# Fitting a nanobody to an archaeal DUF424 protein

A surface that mixes greasy side chains with charged and polar ones poses a chemical problem: a binder must bury the greasy groups without stranding the others away from water or a partner. Here that surface belongs to an archaeal DUF424 domain-containing protein, and the binder is a nanobody. All structures and binding effects below are model predictions, so experiments might show something different.

Target sequence: MVLIKIHKAYREIVAVCDPELIGKKFEEGKRQLEVNEQFFKGKEMDEEEAIELLKEKFVDDACFNFVGENAVKVGIKAGLIDEKEGIMKIQGIPYALYLI

Starting nanobody: EVQLVESGGGLVQPGGSLRLSCAASGVTSSDYAMGWFRQAPGKGREFVATHSTIGGSVRTNYADSVKGRFTISRDNAGNSVYLQMNSLRAEDTAVYYCLFQGPSDGGGNIINDYWGQGTQVTVSS

Predicted complex (target, then binder):
Amino acid sequence: MVLIKIHKAYREIVAVCDPELIGKKFEEGKRQLEVNEQFFKGKEMDEEEAIELLKEKFVDDACFNFVGENAVKVGIKAGLIDEKEGIMKIQGIPYALYLI
Amino acid sequence: EVQLVESGGGLVQPGGSLRLSCAASGVTSSDYAMGWFRQAPGKGREFVATHSTIGGSVRTNYADSVKGRFTISRDNAGNSVYLQMNSLRAEDTAVYYCLFQGPSDGGGNIINDYWGQGTQVTVSS
């Protein structure tokens, strides 16, 4: 299960996170990761539902922000994250971005 | 907060070259995209090129209309992006805007778009 929230900006920004991470903050040196509730708390979806939505949004030229193991797994399966080079970690939490 | 300073625009004849520069300050992550959009008079803002680095992995993308003529690059030592524009045509005339897309200092990993003020490129005989 993941949470997905879609934001309207110049392009859509799709926030994807593991539900248990909502509201947590992680820091490591200069890097920080805050799973901001207003940005990440969206609709709960299972893996298959999430993958289909992400593929649709990718075709629509959206940007993506993934936080957590399940979120990153869904992003990999949707073809948005390179498993070998696209995943970053902070305090053991994986996260990934797909930018313009 | 990210701030962008653009330079390098100007007047050039068809077939000529220009190099645009965009320096970003206030950058707190090594993971971001920078790039260029352009807007001709009376038209919408059009994608030109982007350079992104995510977890050390580099991607570049180009609009079909500039592929082979424009090259985007990034200064490894600084947070600057460059657009080398060769074989310029009249239809390349536009205001070119630098874009920075990435995490901000105050937003955790919230993705934000930051735009420069634009630099005019005019291709005219």

Numbering is sequential along each chain and follows no antibody scheme. Mutations are always in the binder, and each candidate is built from, and compared with, the best design so far.

## 1. Ala33 to Met, Ile110 to Asn

The starting design has no reliable pose, so its contacts are unknown. What is the net effect of changing Ala33 to Met in CDR1 and Ile110 to Asn in CDR3?

A net loss in binding is predicted. This candidate cannot be placed reliably either, leaving no contacts to explain why.

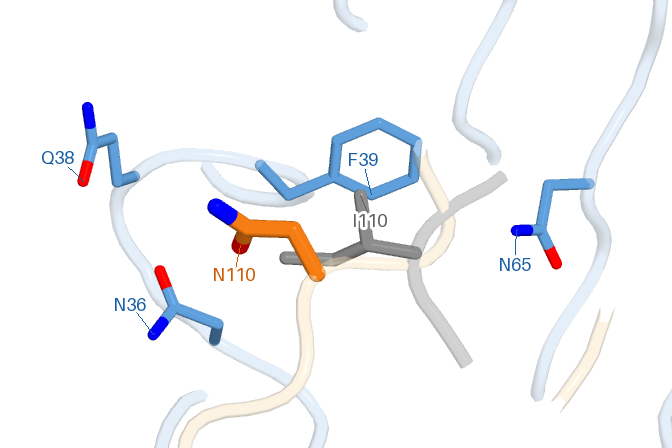
Ile110 to Asn, with the old side chain gray, the new one orange, and target Asn36, Gln38, Phe39 and Asn65 blue. Each close-up shows one of several predicted models, with close polar atoms joined by dashes; the text counts only contacts that most of the models share.

## 2. Ile54 to Tyr, Gly55 to Pro, Gly102 to Arg, Asp113 to Leu

How do these mutations, two in CDR2 and two in CDR3, all at positions without known contacts, affect the bound state?

The modelled bound state is destabilised. With the pose still uncertain, no single mutation can be blamed.

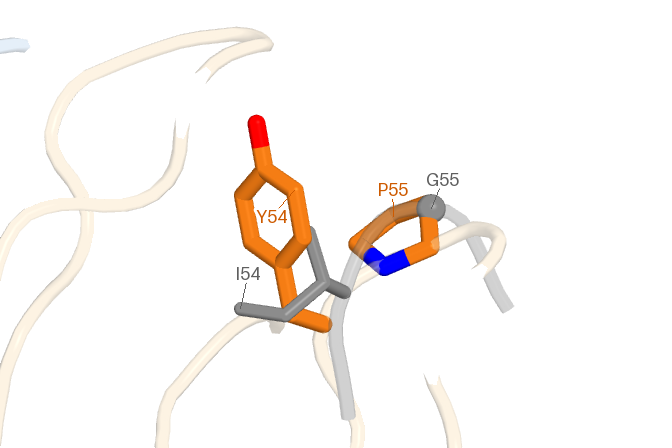
Ile54 to Tyr and Gly55 to Pro, with the old binder laid onto the new pose and no target residue close enough to draw.

## 3. Ile54 to Val, Gly55 to Pro

Does changing only these CDR2 residues, whose contacts remain unknown, weaken the interaction?

No, the predicted interaction tightens, and both mutations carry forward. A clear pose emerges, with Val54 against target Leu97 and Leu99, and Pro55 against target Met88. Compact valine probably suits this hydrophobic patch while proline stiffens the loop, though their contributions cannot be separated.

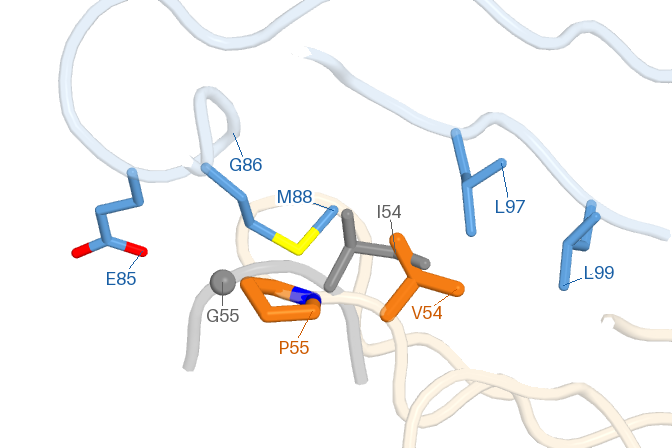
Ile54 to Val and Gly55 to Pro, with target Met88, Leu97 and Leu99.

## 4. Gln101 to Ala, Ile110 to Gln

In CDR3, Gln101 lies against target Leu99 and Ile100, hydrogen-bonding to the latter's backbone, while Ile110 meets target Asn36 and Phe39. Are these mutations likely to make the binder stickier?

No, it is predicted to be less sticky. Ala101 only grazes target Arg11 and Leu99, and Gln110 keeps just target Phe39. A plausible cause is that alanine lacks glutamine's reach and hydrogen-bonding amide.

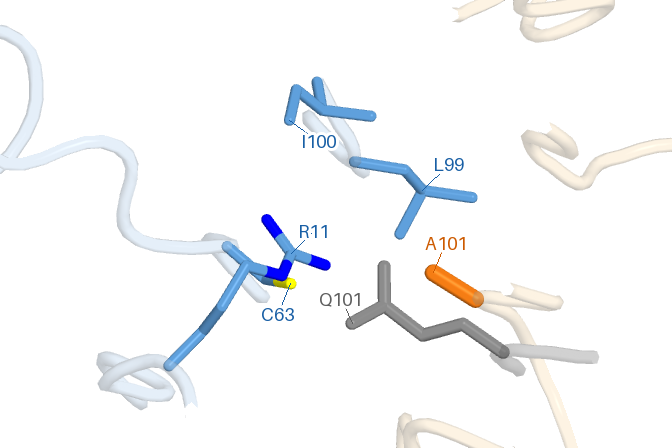
Gln101 to Ala, with target Arg11, Leu99 and Ile100.

## 5. Tyr32 to Asn, Asp105 to Glu, Gly107 to Ser, Ile110 to Leu

Tyr32 in CDR1 brushes target Leu99. In CDR3, Asp105 has no steady partner, Gly107 bonds through its backbone to target Gln32, and Ile110 meets target Asn36 and Phe39. Is this candidate worth synthesizing for tighter binding?

Yes, predicted binding improves greatly, and all four mutations carry forward. Leu110 nestles among target Leu33, Asn65, Tyr95 and Leu97, while the other new residues make only glancing contact. Leucine branches farther from the backbone than isoleucine and may fit these strands better, although it is not tested alone.

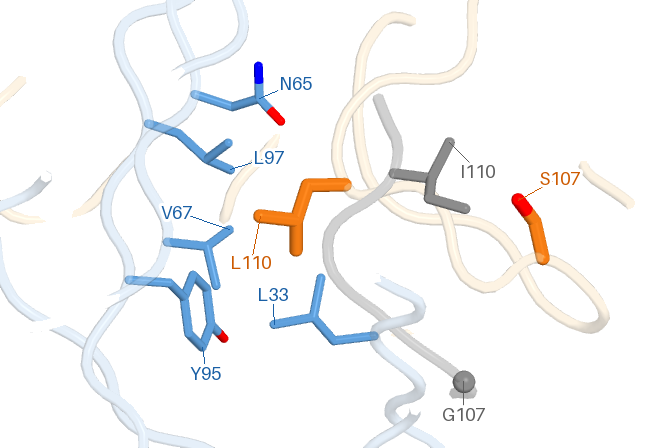
Ile110 to Leu and Gly107 to Ser, with the old binder laid onto the new pose beside target Leu33, Asn65, Tyr95 and Leu97.

## 6. Val54 to His, Asp113 to Met

Val54 covers target Leu97 and Leu99, and Asp113 in CDR3 hydrogen-bonds to target Tyr10. What is the net effect of replacing both?

A large net loss is predicted, and the pose becomes uncertain. Histidine may be too bulky and polar for the leucine patch, and methionine cannot reproduce aspartate's hydrogen bond.

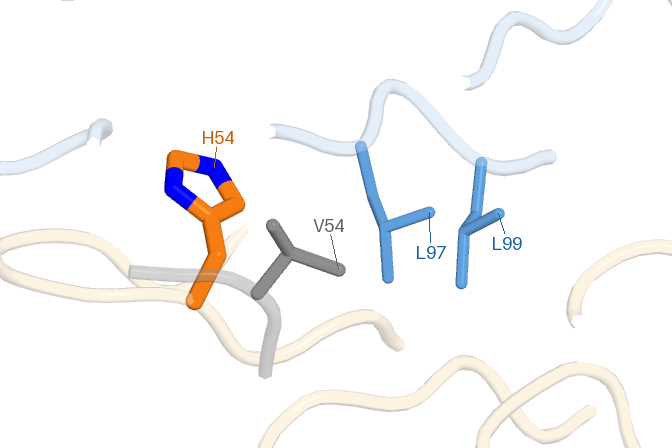
Val54 to His, laid onto the earlier pose beside target Leu97 and Leu99.

## 7. Ser29 to Phe, Gly106 to Gln

Ser29 in CDR1 skims target Arg31, and Gly106 in CDR3 skims target Gln32. How do these mutations affect the bound state?

The modelled bound state is stabilised, and both carry forward. Phe29 rests on target Lys30 and Arg31, and binder Thr28 and Glu105 also settle against that lysine. Gln106 remains peripheral, so the likelier contributor is the aromatic ring covering the long carbon stems of the two basic side chains.

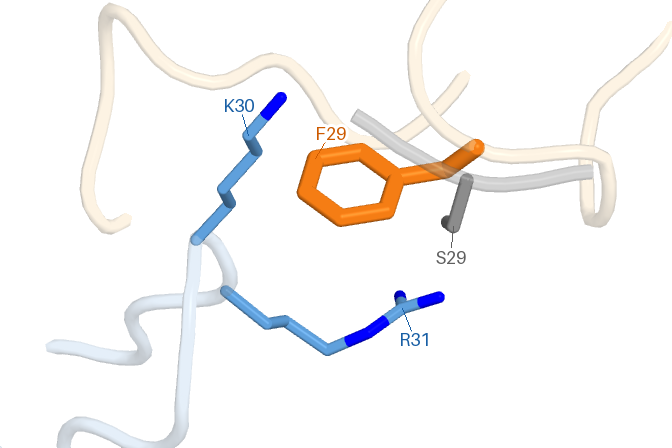
Ser29 to Phe, with target Lys30 and Arg31.

## 8. Asn32 to Trp, Leu99 to Ile

Asn32 brushes target Leu99, while the binder's own Leu99, in CDR3, presses against target Tyr10 and Ile100. Do these mutations weaken the interaction?

Yes, the predicted interaction weakens sharply. Both positions keep their partners, but binder Thr28, Asp31 and Phe37 lose contact with target Lys30, Met88 and Ile100, respectively. Extra bulk or altered branching may nudge the interface, though local contacts do not explain the loss.

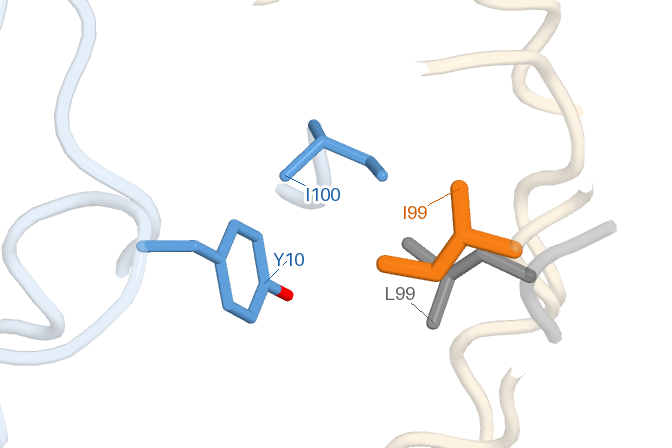
Binder Leu99 to Ile, with target Tyr10 and Ile100.

## 9. Phe29 to Ser, Glu105 to Asp, Ser107 to Ala, Asp113 to Lys

Phe29 covers target Lys30 and Arg31, Glu105 forms a salt bridge with that lysine, Ser107 skims target Gln32, and Asp113 bonds to target Tyr10. Is this candidate likely to be stickier?

No, it is predicted to be far less sticky, with no dependable pose. Ser29 and Asp105 both allow a pose in earlier designs, which casts suspicion on the charge reversal at 113 without proving it responsible.

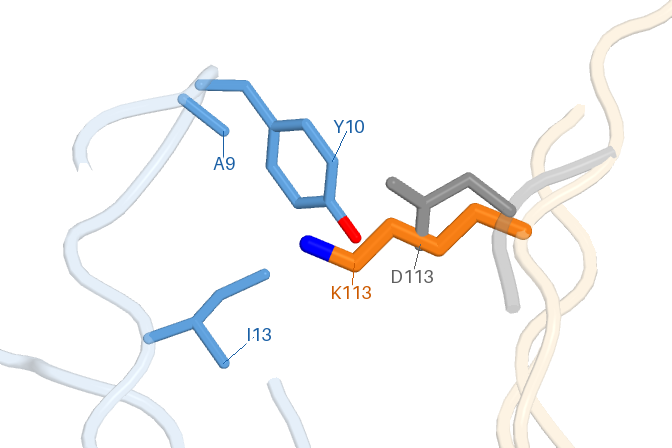
Asp113 to Lys, laid onto the earlier pose beside target Ala9, Tyr10 and Ile13.

## 10. Arg59 to Asn, Ser107 to Tyr

Arg59 in CDR2 lies along target Tyr98, hydrogen-bonding to it and to the backbone of target Leu99. Ser107 hardly reaches target Gln32. Is this candidate worth making for tighter binding?

No, it is expected to bind far worse, and its pose is unresolved. Asparagine is probably too short to replace arginine's bonds, and tyrosine may crowd CDR3.

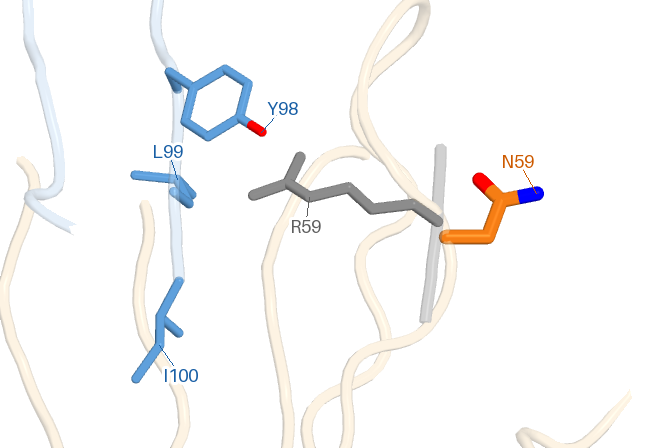
Arg59 to Asn, laid onto the earlier pose beside target Tyr98, Leu99 and Ile100.

## 11. Asp31 to Val, Leu99 to Tyr

Asp31 in CDR1 forms a salt bridge with target Arg31 and touches target Met88 and Leu97. Binder Leu99 meets target Tyr10 and Ile100. What is the net effect of these mutations?

Predicted binding suffers a large loss. Val31 retains only target Met88, and Tyr99 merely grazes target Ile100. The missing charge pair and an oversized ring could both contribute.

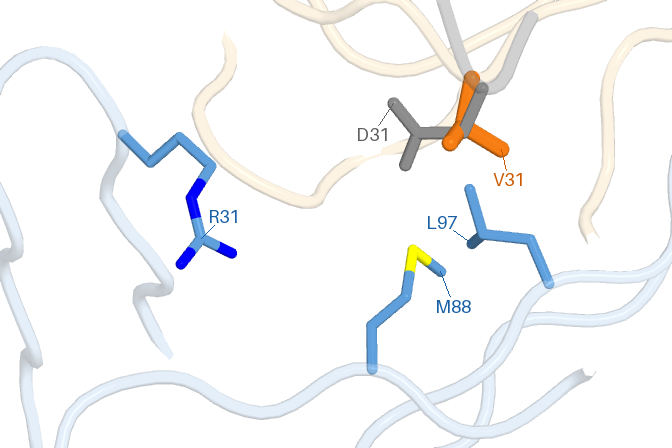
Asp31 to Val, with target Arg31, Met88 and Leu97.

## 12. Gly102 to Lys, Gly108 to Ser

In CDR3, Gly102 brushes target Leu99, and Gly108 shares a backbone-to-backbone hydrogen bond with target Glu34. What happens to the bound state when both gain side chains?

It is predicted to be strongly destabilised. Lys102 finds no steady partner, Ser108 loses the backbone bond, and binder Phe29 leaves target Lys30 and Arg31. The loop may need conformations that glycine adopts most easily.

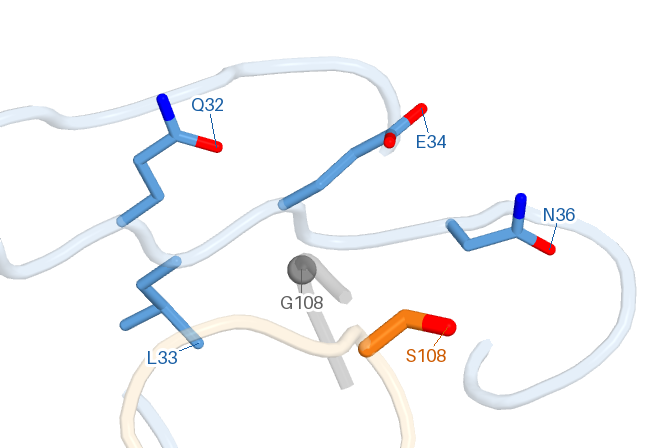
Gly108 to Ser, with target Gln32, Leu33, Glu34 and Asn36.

## 13. Thr28 to Ala, Ser107 to Asn, Leu110 to Lys, Ile111 to Thr

Thr28 touches target Lys30, and Ser107 skims target Gln32. Leu110 sits among target Leu33, Asn65, Tyr95 and Leu97, while Ile111 meets target Ile13, Asn65 and Leu99. Do these mutations weaken the interaction?

Yes, predicted binding falls steeply, and no reliable pose remains. Placing a charge and a hydroxyl against largely hydrophobic strands is the likeliest cause.

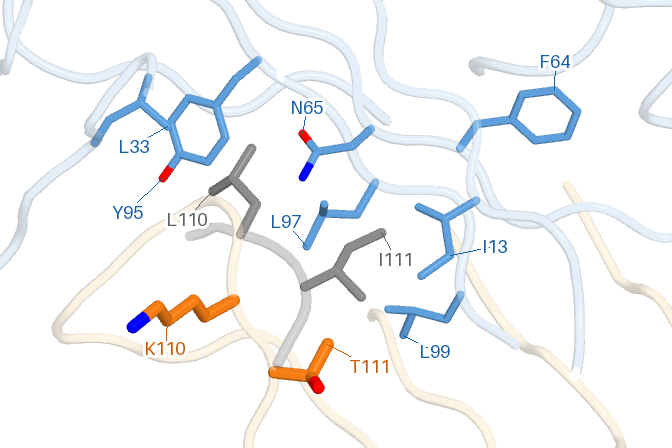
Leu110 to Lys and Ile111 to Thr, with target Ile13, Leu33, Asn65, Tyr95, Leu97 and Leu99.

## 14. Phe29 to Gly, Ser52 to Gly, Pro55 to Arg, Asp113 to Arg

Phe29 covers target Lys30 and Arg31, and Asp113 bonds to target Tyr10. In CDR2, Ser52 grazes target Ile100, and Pro55 grazes target Glu85 and Gly86. Is a stickier binder likely?

No, a far less sticky one is predicted, and it cannot be placed with confidence. Losing the ring, loosening the loops and reversing the charge at 113 are all plausible causes.

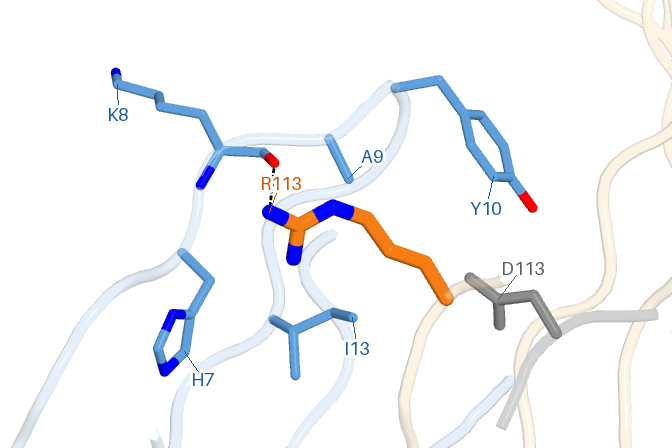
Asp113 to Arg, with target Lys8, Ala9, Tyr10 and Ile13.

## 15. Gly56 to Arg, Gly108 to Pro

Gly56 in CDR2 lightly touches target Asp82 and Glu85, while Gly108 pairs with the backbone of target Glu34. Is this candidate worth synthesizing for tighter binding?

No, computed binding is much worse. The pose shifts: Pro108 lands on target Arg31, Ile90 and Tyr95, binder Thr28 and Phe29 lose their packing, and Arg56 scarcely engages the two acids. Proline's rigid ring and missing amide hydrogen probably disrupt the original backbone pairing.

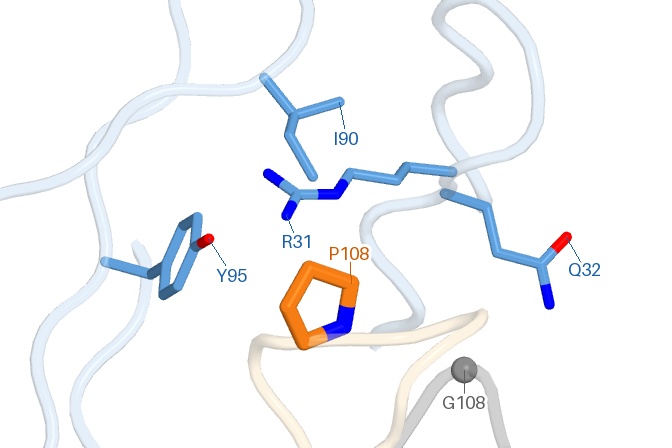
Gly108 to Pro, with the old binder laid onto the new pose beside target Arg31, Gln32, Ile90 and Tyr95.

## 16. Phe29 to Leu, Gly102 to Pro

Phe29 rests on target Lys30 and Arg31, and Gly102 brushes target Leu99. What is the net effect of these mutations?

A large net loss is predicted. Neither new residue holds a steady contact, and binder Asp31 loses its salt bridge to target Arg31. Leucine may be a poor substitute for a flat ring, or proline may distort CDR3.

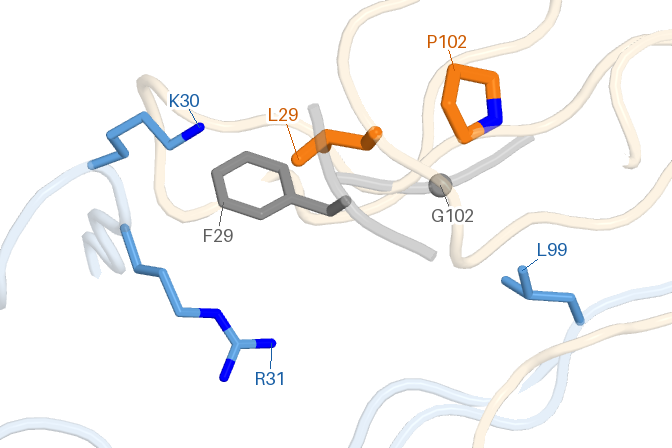
Phe29 to Leu and Gly102 to Pro, with target Lys30, Arg31 and Leu99.

## What this target wants from a binder

The best design overall is candidate 7, predicted to bind far better than the start. It carries Ser29 to Phe, Tyr32 to Asn, Ile54 to Val, Gly55 to Pro, Asp105 to Glu, Gly106 to Gln, Gly107 to Ser and Ile110 to Leu.

Final sequence: EVQLVESGGGLVQPGGSLRLSCAASGVTFSDNAMGWFRQAPGKGREFVATHSTVPGSVRTNYADSVKGRFTISRDNAGNSVYLQMNSLRAEDTAVYYCLFQGPSEQSGNLINDYWGQGTQVTVSS

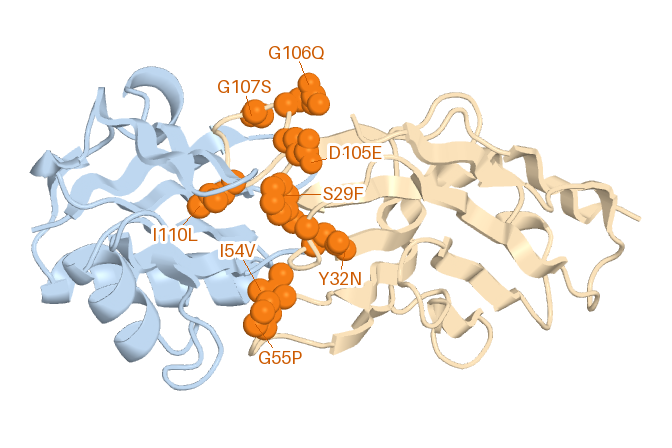
The final complex, with the target pale blue, the binder pale orange and side chains that differ from the start as orange spheres.

The predictions favor an aliphatic centre, with binder Val54, Leu110 and Ile111 covering the surface around target Leu33, Leu97 and Leu99. Nearby, binder Leu99 and framework Phe37 pack against target Tyr10 and Ile100. At target Lys30 and Arg31, they favor an aromatic ring at binder position 29 and acids at 31 and 105.

They also favor hydrogen-bonding side chains of the right reach: binder Arg59 and Gln101 for the target's C-terminal backbone, and binder Asp113 for target Tyr10. Glycine is preferred at binder positions 102 and 108.

Every candidate combines mutations, so these preferences are inferences. With that caution, the predictions argue against polar residues at binder positions 110 and 111, aromatic rings at 54 or 99, shorter side chains at 59 or 101, and replacing the acids at 31 or 113.